The target is an HTH arsR-type domain-containing protein: MVQKRDNMELGIVGLLLKADNHVRGIAKKLDESHSTVLRKLNSLTKENVVDSRREGKNKIFFLKDNFFSRSYILQAELHKLAKLLRRHPELGVIFEEILKKTDEGLIVLFGSYAKGLAKKGSDIDIYIETKSRNIKKIIEGIHSKINVKIGTFDVKSPLIKEIIKDHVIIRGIEVFYEKQILE

The starting design is a 70-residue minibinder: MSRSEFGLTREELEELFDLLQDMPPEEANLAIEITRKAGGRVTPAEIARRMDEAGDNAREALEELLRELQ

The site centers on a target helix carrying nonpolar P89, V93 and I94 among charged E90, E96, E97 and K100. Beside it lie target Y113, K120, I124 and the stretch from G141 to S144. The binder meets this surface with its opening loop and first two helices.

All structures and binding outcomes here are computed predictions, not measurements. Each step makes one or two swaps in the working design, the best binder so far, and is judged against it.

## Step 1: F6Y

Q: What does F6Y do in the binder's opening loop?

A: The swap is computed to be unfavorable, so F6 stays. Phenylalanine rests against target V93 and E96. Tyrosine still touches V93 but meets E96 through a hydrogen bond, which may not repay the cost of drawing a hydroxyl out of water.

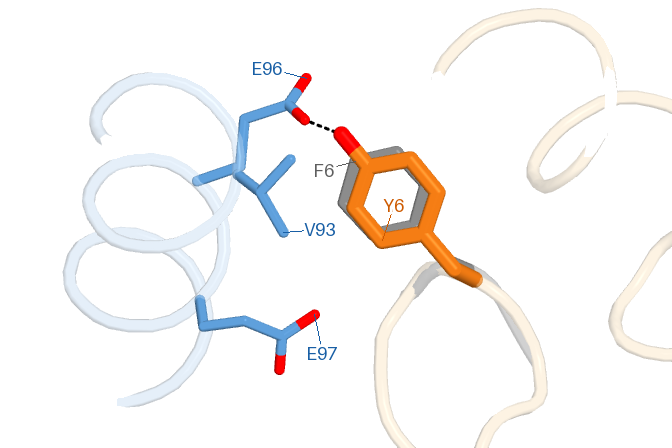
Binder F6Y beside target V93, E96 and E97, with the old side chain gray, the new one orange and target residues blue. Here and below, any dashes link polar atoms that lie close in one sampled model; the text counts only contacts that most of the models share.

## Step 2: E14A and F17L

Q: How does helix 1 respond to E14A with F17L?

A: The pair is predicted to destabilize the complex greatly and is dropped. Binder E14 hydrogen-bonds to target H143 and S144, while F17 nestles among target E90, I94, I124 and H143. The variant cannot be placed reliably. Losing polar bonds and losing aromatic bulk could each be responsible.

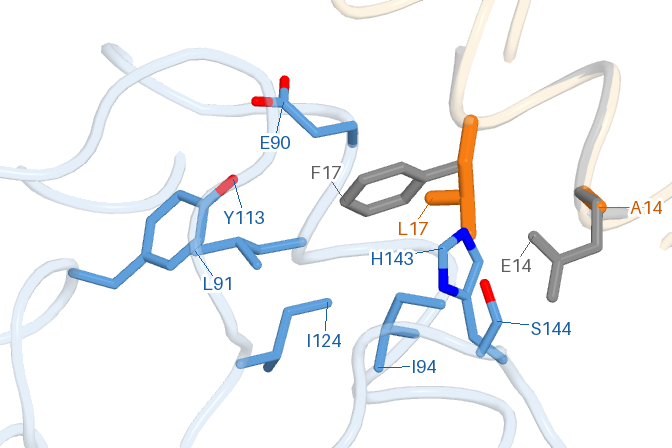
Binder E14A and F17L, overlaid on the working design's pose near target E90, I94, I124, H143 and S144.

## Step 3: R10E and L16V

Q: What follows from R10E and L16V, also in helix 1?

A: Together they are computed to be highly unfavorable, and neither is kept. Binder R10 donates a hydrogen bond to the backbone of target G141, and binder L16 touches target V93. No dependable arrangement emerges for the variant. Glutamate lacks arginine's donor groups and valine has less reach than leucine, so either swap could contribute.

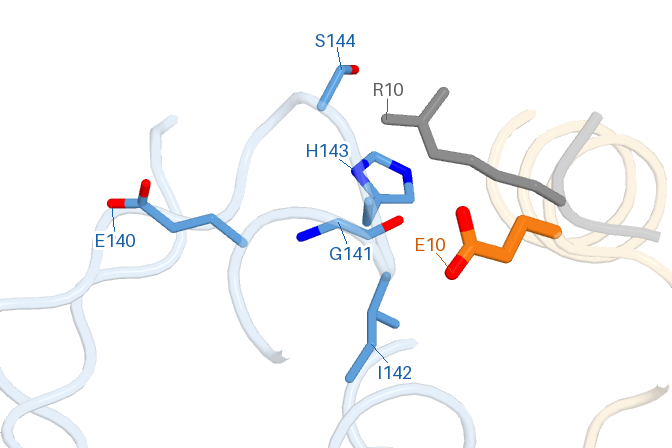
Binder R10E, overlaid on the working design's pose near target E140 through S144.

## Step 4: A28L

Q: What happens with A28L in helix 2?

A: This swap alone is predicted to destabilize the complex severely, so A28 remains. Alanine's methyl group sits against the rigid ring of target P89. With leucine, the binder's placement becomes uncertain, suggesting too little room for a large side chain.

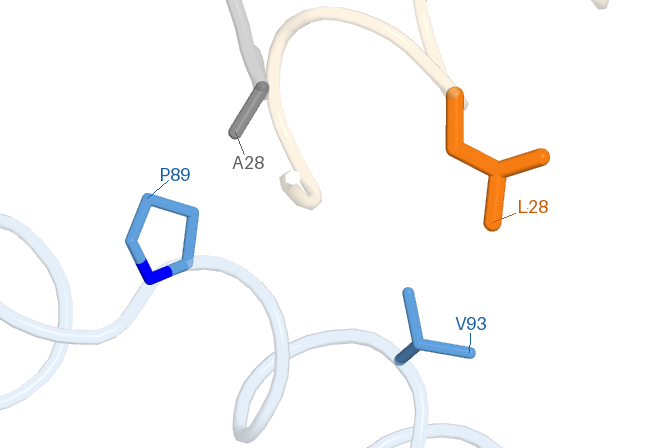
Binder A28L, overlaid on the working design's pose near target P89 and V93.

## Step 5: S4N and E5I

Q: How do S4N and E5I fare in the opening loop?

A: They are computed to be favorable, and both enter the working design. Binder S4 only grazes target E97, whereas N4 settles against it. Binder I5 retains the backbone hydrogen bond to target E97 and the contact with K100, and also leans on E96. Closer packing may help, as may removing a negative charge near target glutamates, but the credit cannot be divided between the swaps.

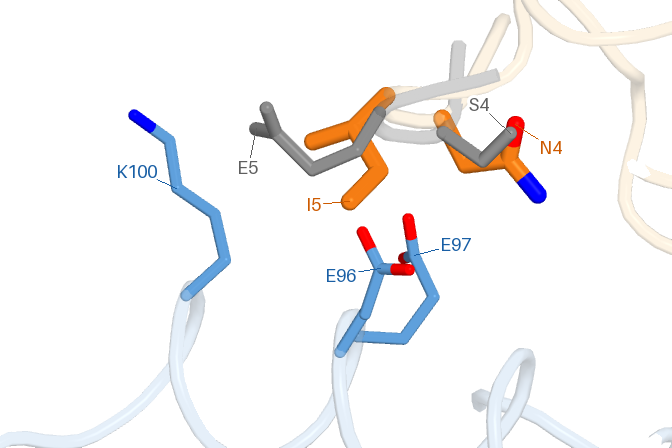
Binder S4N and E5I beside target E96, E97 and K100.

## Step 6: I5S

Q: What does I5S do to that loop?

A: It is computed to be roughly neutral, and I5 stays. Serine gives up the contact with target E96 but adds hydrogen bonds to E97 and K100, while the backbone bond persists. Polar bonding apparently can stand in for nonpolar packing here.

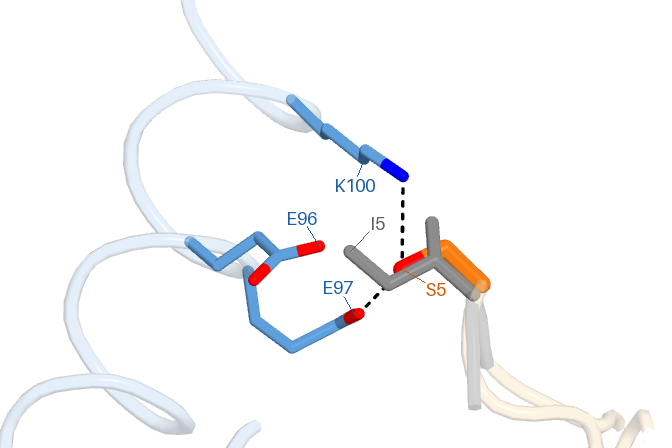
Binder I5S beside target E96, E97 and K100.

## Step 7: F6W

Q: How does the loop take F6W?

A: Predicted stability is about the same, so F6 is retained. Tryptophan covers target V93 and E96 as before, reaches E97 and hydrogen-bonds to the V93 backbone. Elsewhere, binder F17 picks up target L91 and binder N29 leaves target P89. Added contacts need not bring a net gain.

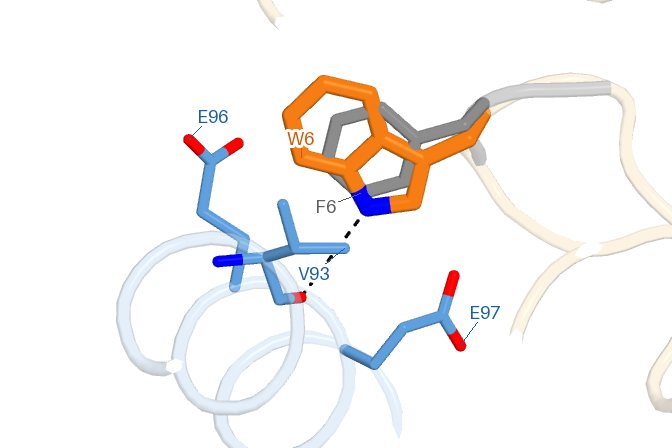
Binder F6W beside target V93, E96 and E97.

## Step 8: I5V

Q: What comes of I5V, which removes one carbon from this loop residue?

A: The swap is predicted to destabilize the complex and is set aside. Valine keeps isoleucine's interactions with target E96, E97 and K100 and adds packing against E97, while binder L13 gains target V93. These contacts do not explain the decline, and size alone cannot, since the smaller serine is tolerated.

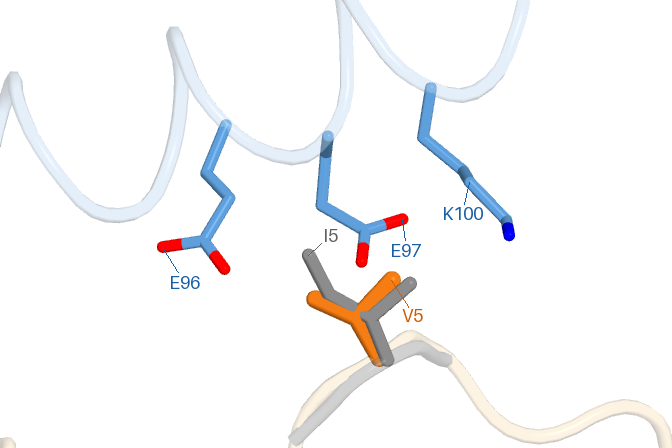
Binder I5V beside target E96, E97 and K100.

## Step 9: L16I

Q: What is the effect of L16I in helix 1?

A: The computed effect is unfavorable, so L16 stays. Leucine touches target V93, but isoleucine makes no lasting contact with the target. Binder L13 now meets V93, and binder N29 loses target P89. Branching next to the backbone may fit this helix poorly, a feature shared by the valine in step 3.

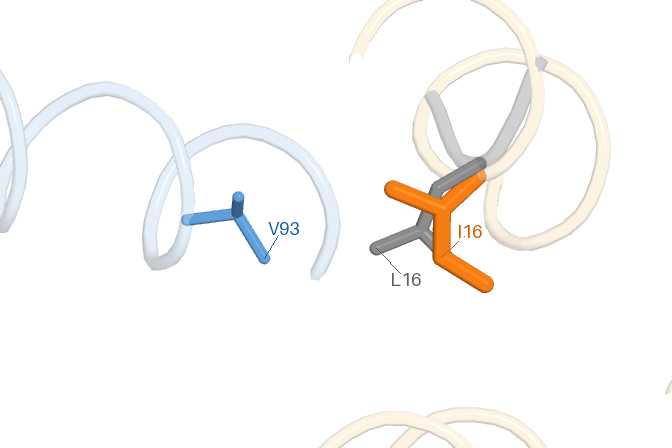
Binder L16I beside target V93.

## Step 10: M1I and I32E

Q: What about M1I at the chain's start, with I32E in helix 2?

A: The combination is computed to be strongly unfavorable and is discarded. Binder M1 has no regular partner on the target, whereas I32 lies across target P89 and V93. The variant has no trustworthy placement. Putting a charge on that nonpolar patch is the likelier cause, though I32E is not tested alone.

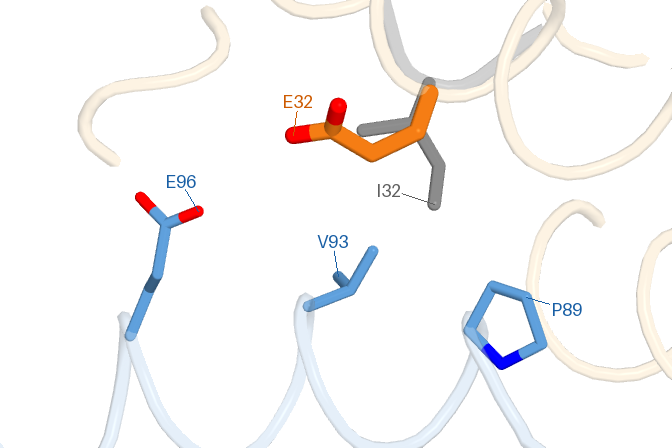
Binder I32E, overlaid on the working design's pose near target P89, V93 and E96.

## Step 11: A28L and R36M

Q: How does helix 2 respond when A28L comes with R36M?

A: The pair is predicted to destabilize the complex sharply, and neither swap is adopted. Binder A28 normally meets target P89, and binder R36 forms a salt bridge with target E96. The variant's contacts are uncertain, although uncharged methionine cannot form that bridge. Because A28L is very damaging by itself, the cost of R36M remains unknown.

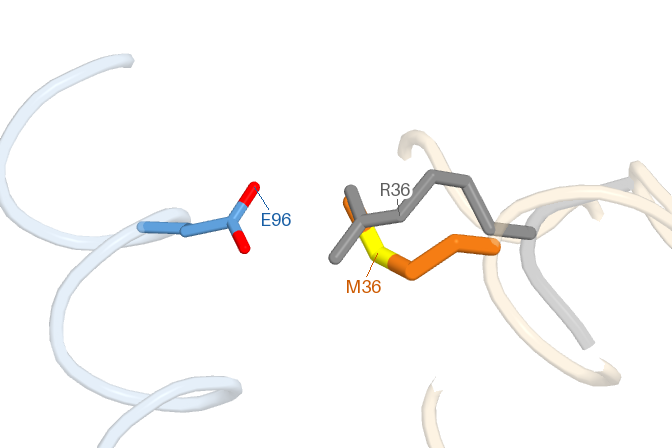
Binder R36M, overlaid on the working design's pose near target E96.

## Step 12: A45R

Q: What does A45R do in helix 3?

A: It leaves predicted stability essentially unchanged and is not carried forward. Neither side chain holds a contact with the target, which probably explains the tolerance. Binder F17 gains target L91, without evident benefit.

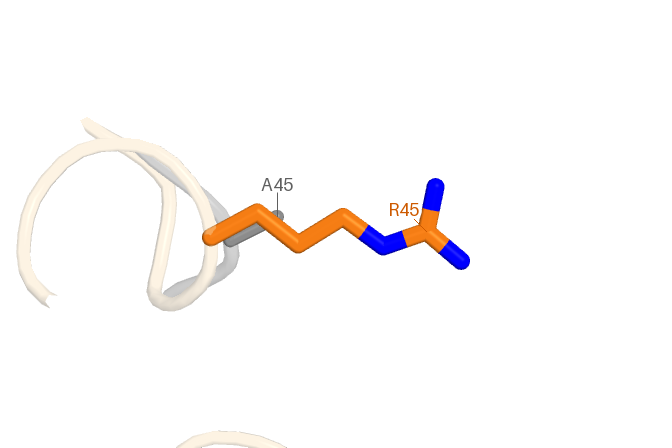
Binder A45R, with no target residue near enough to draw.

## Step 13: N4R and Q21M

Q: What results from N4R in the loop and Q21M in helix 1?

A: These swaps are computed to be very unfavorable, so both are dropped. Binder N4 lies against target E97, while binder Q21 touches target E90 and hydrogen-bonds to Y113. How the variant would sit is unclear. Losing glutamine's amide or crowding the loop with arginine could each matter.

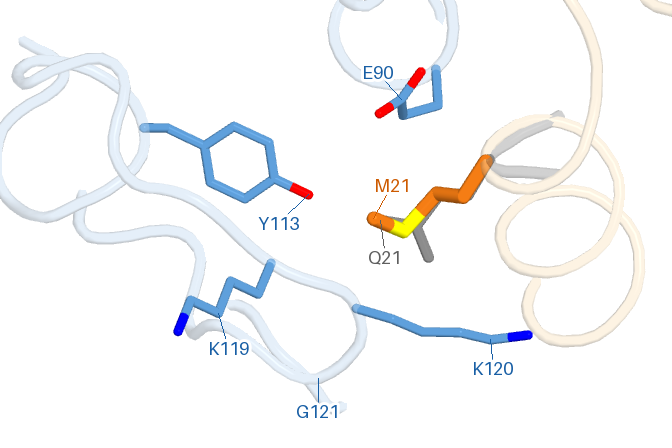
Binder Q21M, overlaid on the working design's pose near target E90, Y113 and K120.

## Step 14: E14K

Q: How does E14K, a charge reversal in helix 1, fare?

A: It is predicted to destabilize the complex greatly, and E14 stays. Lysine still touches target H143 but loses glutamate's hydrogen bonds to H143 and S144. Binder L13 trades target I142 for V93 and E97, binder F6 loses target E96, and binder D18 bonds to H143. The target seems to need a hydrogen-bond acceptor at binder position 14, which also fits step 2.

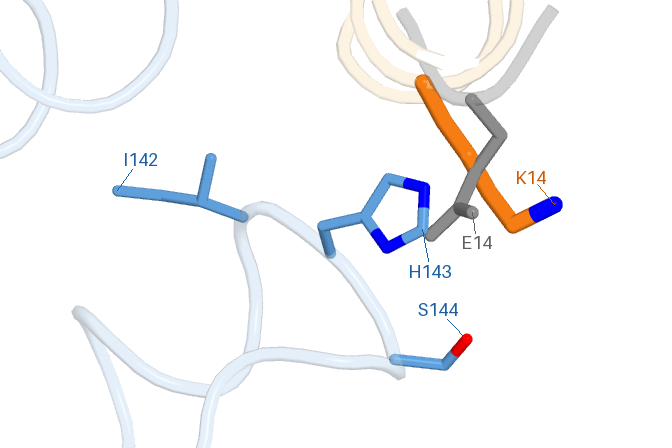
Binder E14K beside target I142, H143 and S144.

## Step 15: L13F

Q: What does L13F do in helix 1?

A: The swap is predicted to stabilize the complex and joins the working design. Leucine reaches only target I142, while phenylalanine spans V93, I94, E97 and I142. Its broad ring probably fills the space between these target helices more fully. Binder R10 gains target H143, binder L20 replaces L16 against target V93, and binder N29 leaves target P89.

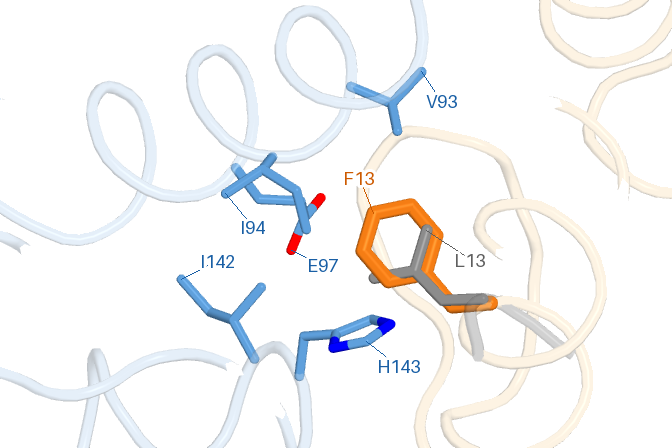
Binder L13F beside target V93, I94, E97, I142 and H143.

## Step 16: D22E and A58S

Q: What happens with D22E in helix 1 and A58S in helix 4?

A: The pair is computed to be about neutral and is not retained. Binder E22 preserves the salt bridge to target K120 and also rests against it, so either acid seems to serve. Binder position 58 has no steady target partner before or after, and binder N29 regains target P89.

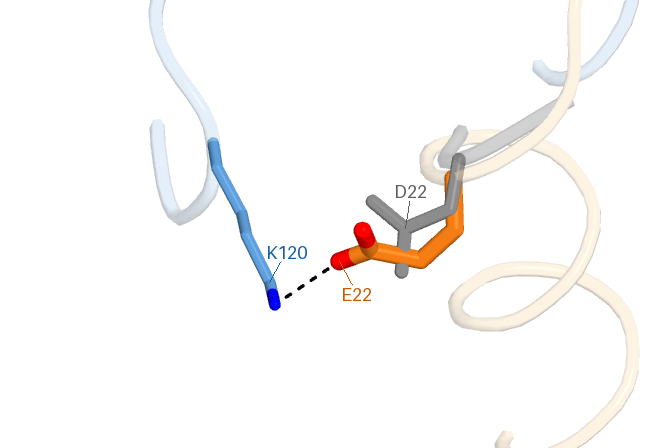
Binder D22E beside target K120.

## The resulting design

The best design carries S4N, E5I and L13F, and is computed to be far more favorable than the start: MSRNIFGLTREEFEELFDLLQDMPPEEANLAIEITRKAGGRVTPAEIARRMDEAGDNAREALEELLRELQ

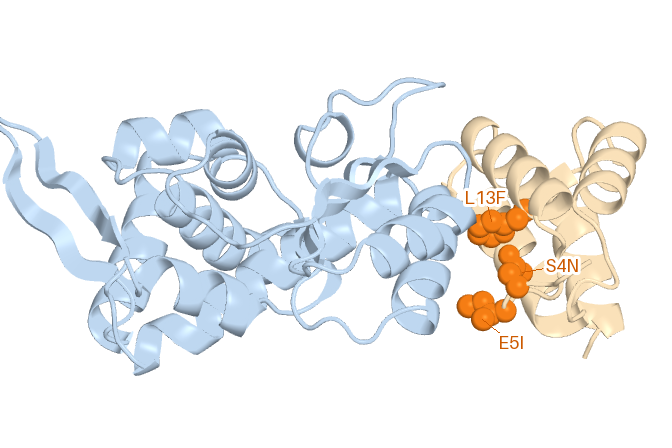
The whole final complex, with the target pale blue, the binder pale orange and side chains that differ from the start as orange spheres.

## What this target wants

The predictions favor a nonpolar center, with binder F13 and F17 around target I94, and binder F6, L20 and I32 around target V93. Against target P89, they favor a small residue at binder position 28.

Around that center, the clearest polar preference is binder E14 facing target H143 and S144. Binder R10, Q21, D22 and R36 pair with target G141, Y113, K120 and E96 respectively, though their individual worth is not isolated. In the binder's loop, the predictions favor N4 with isoleucine or serine at position 5, and phenylalanine or tryptophan at 6.

They argue against valine at binder position 5, tyrosine at 6 and isoleucine at 16, and strongly against lysine at 14 and leucine at 28. A charge at 32, facing nonpolar target P89 and V93, is probably also best avoided.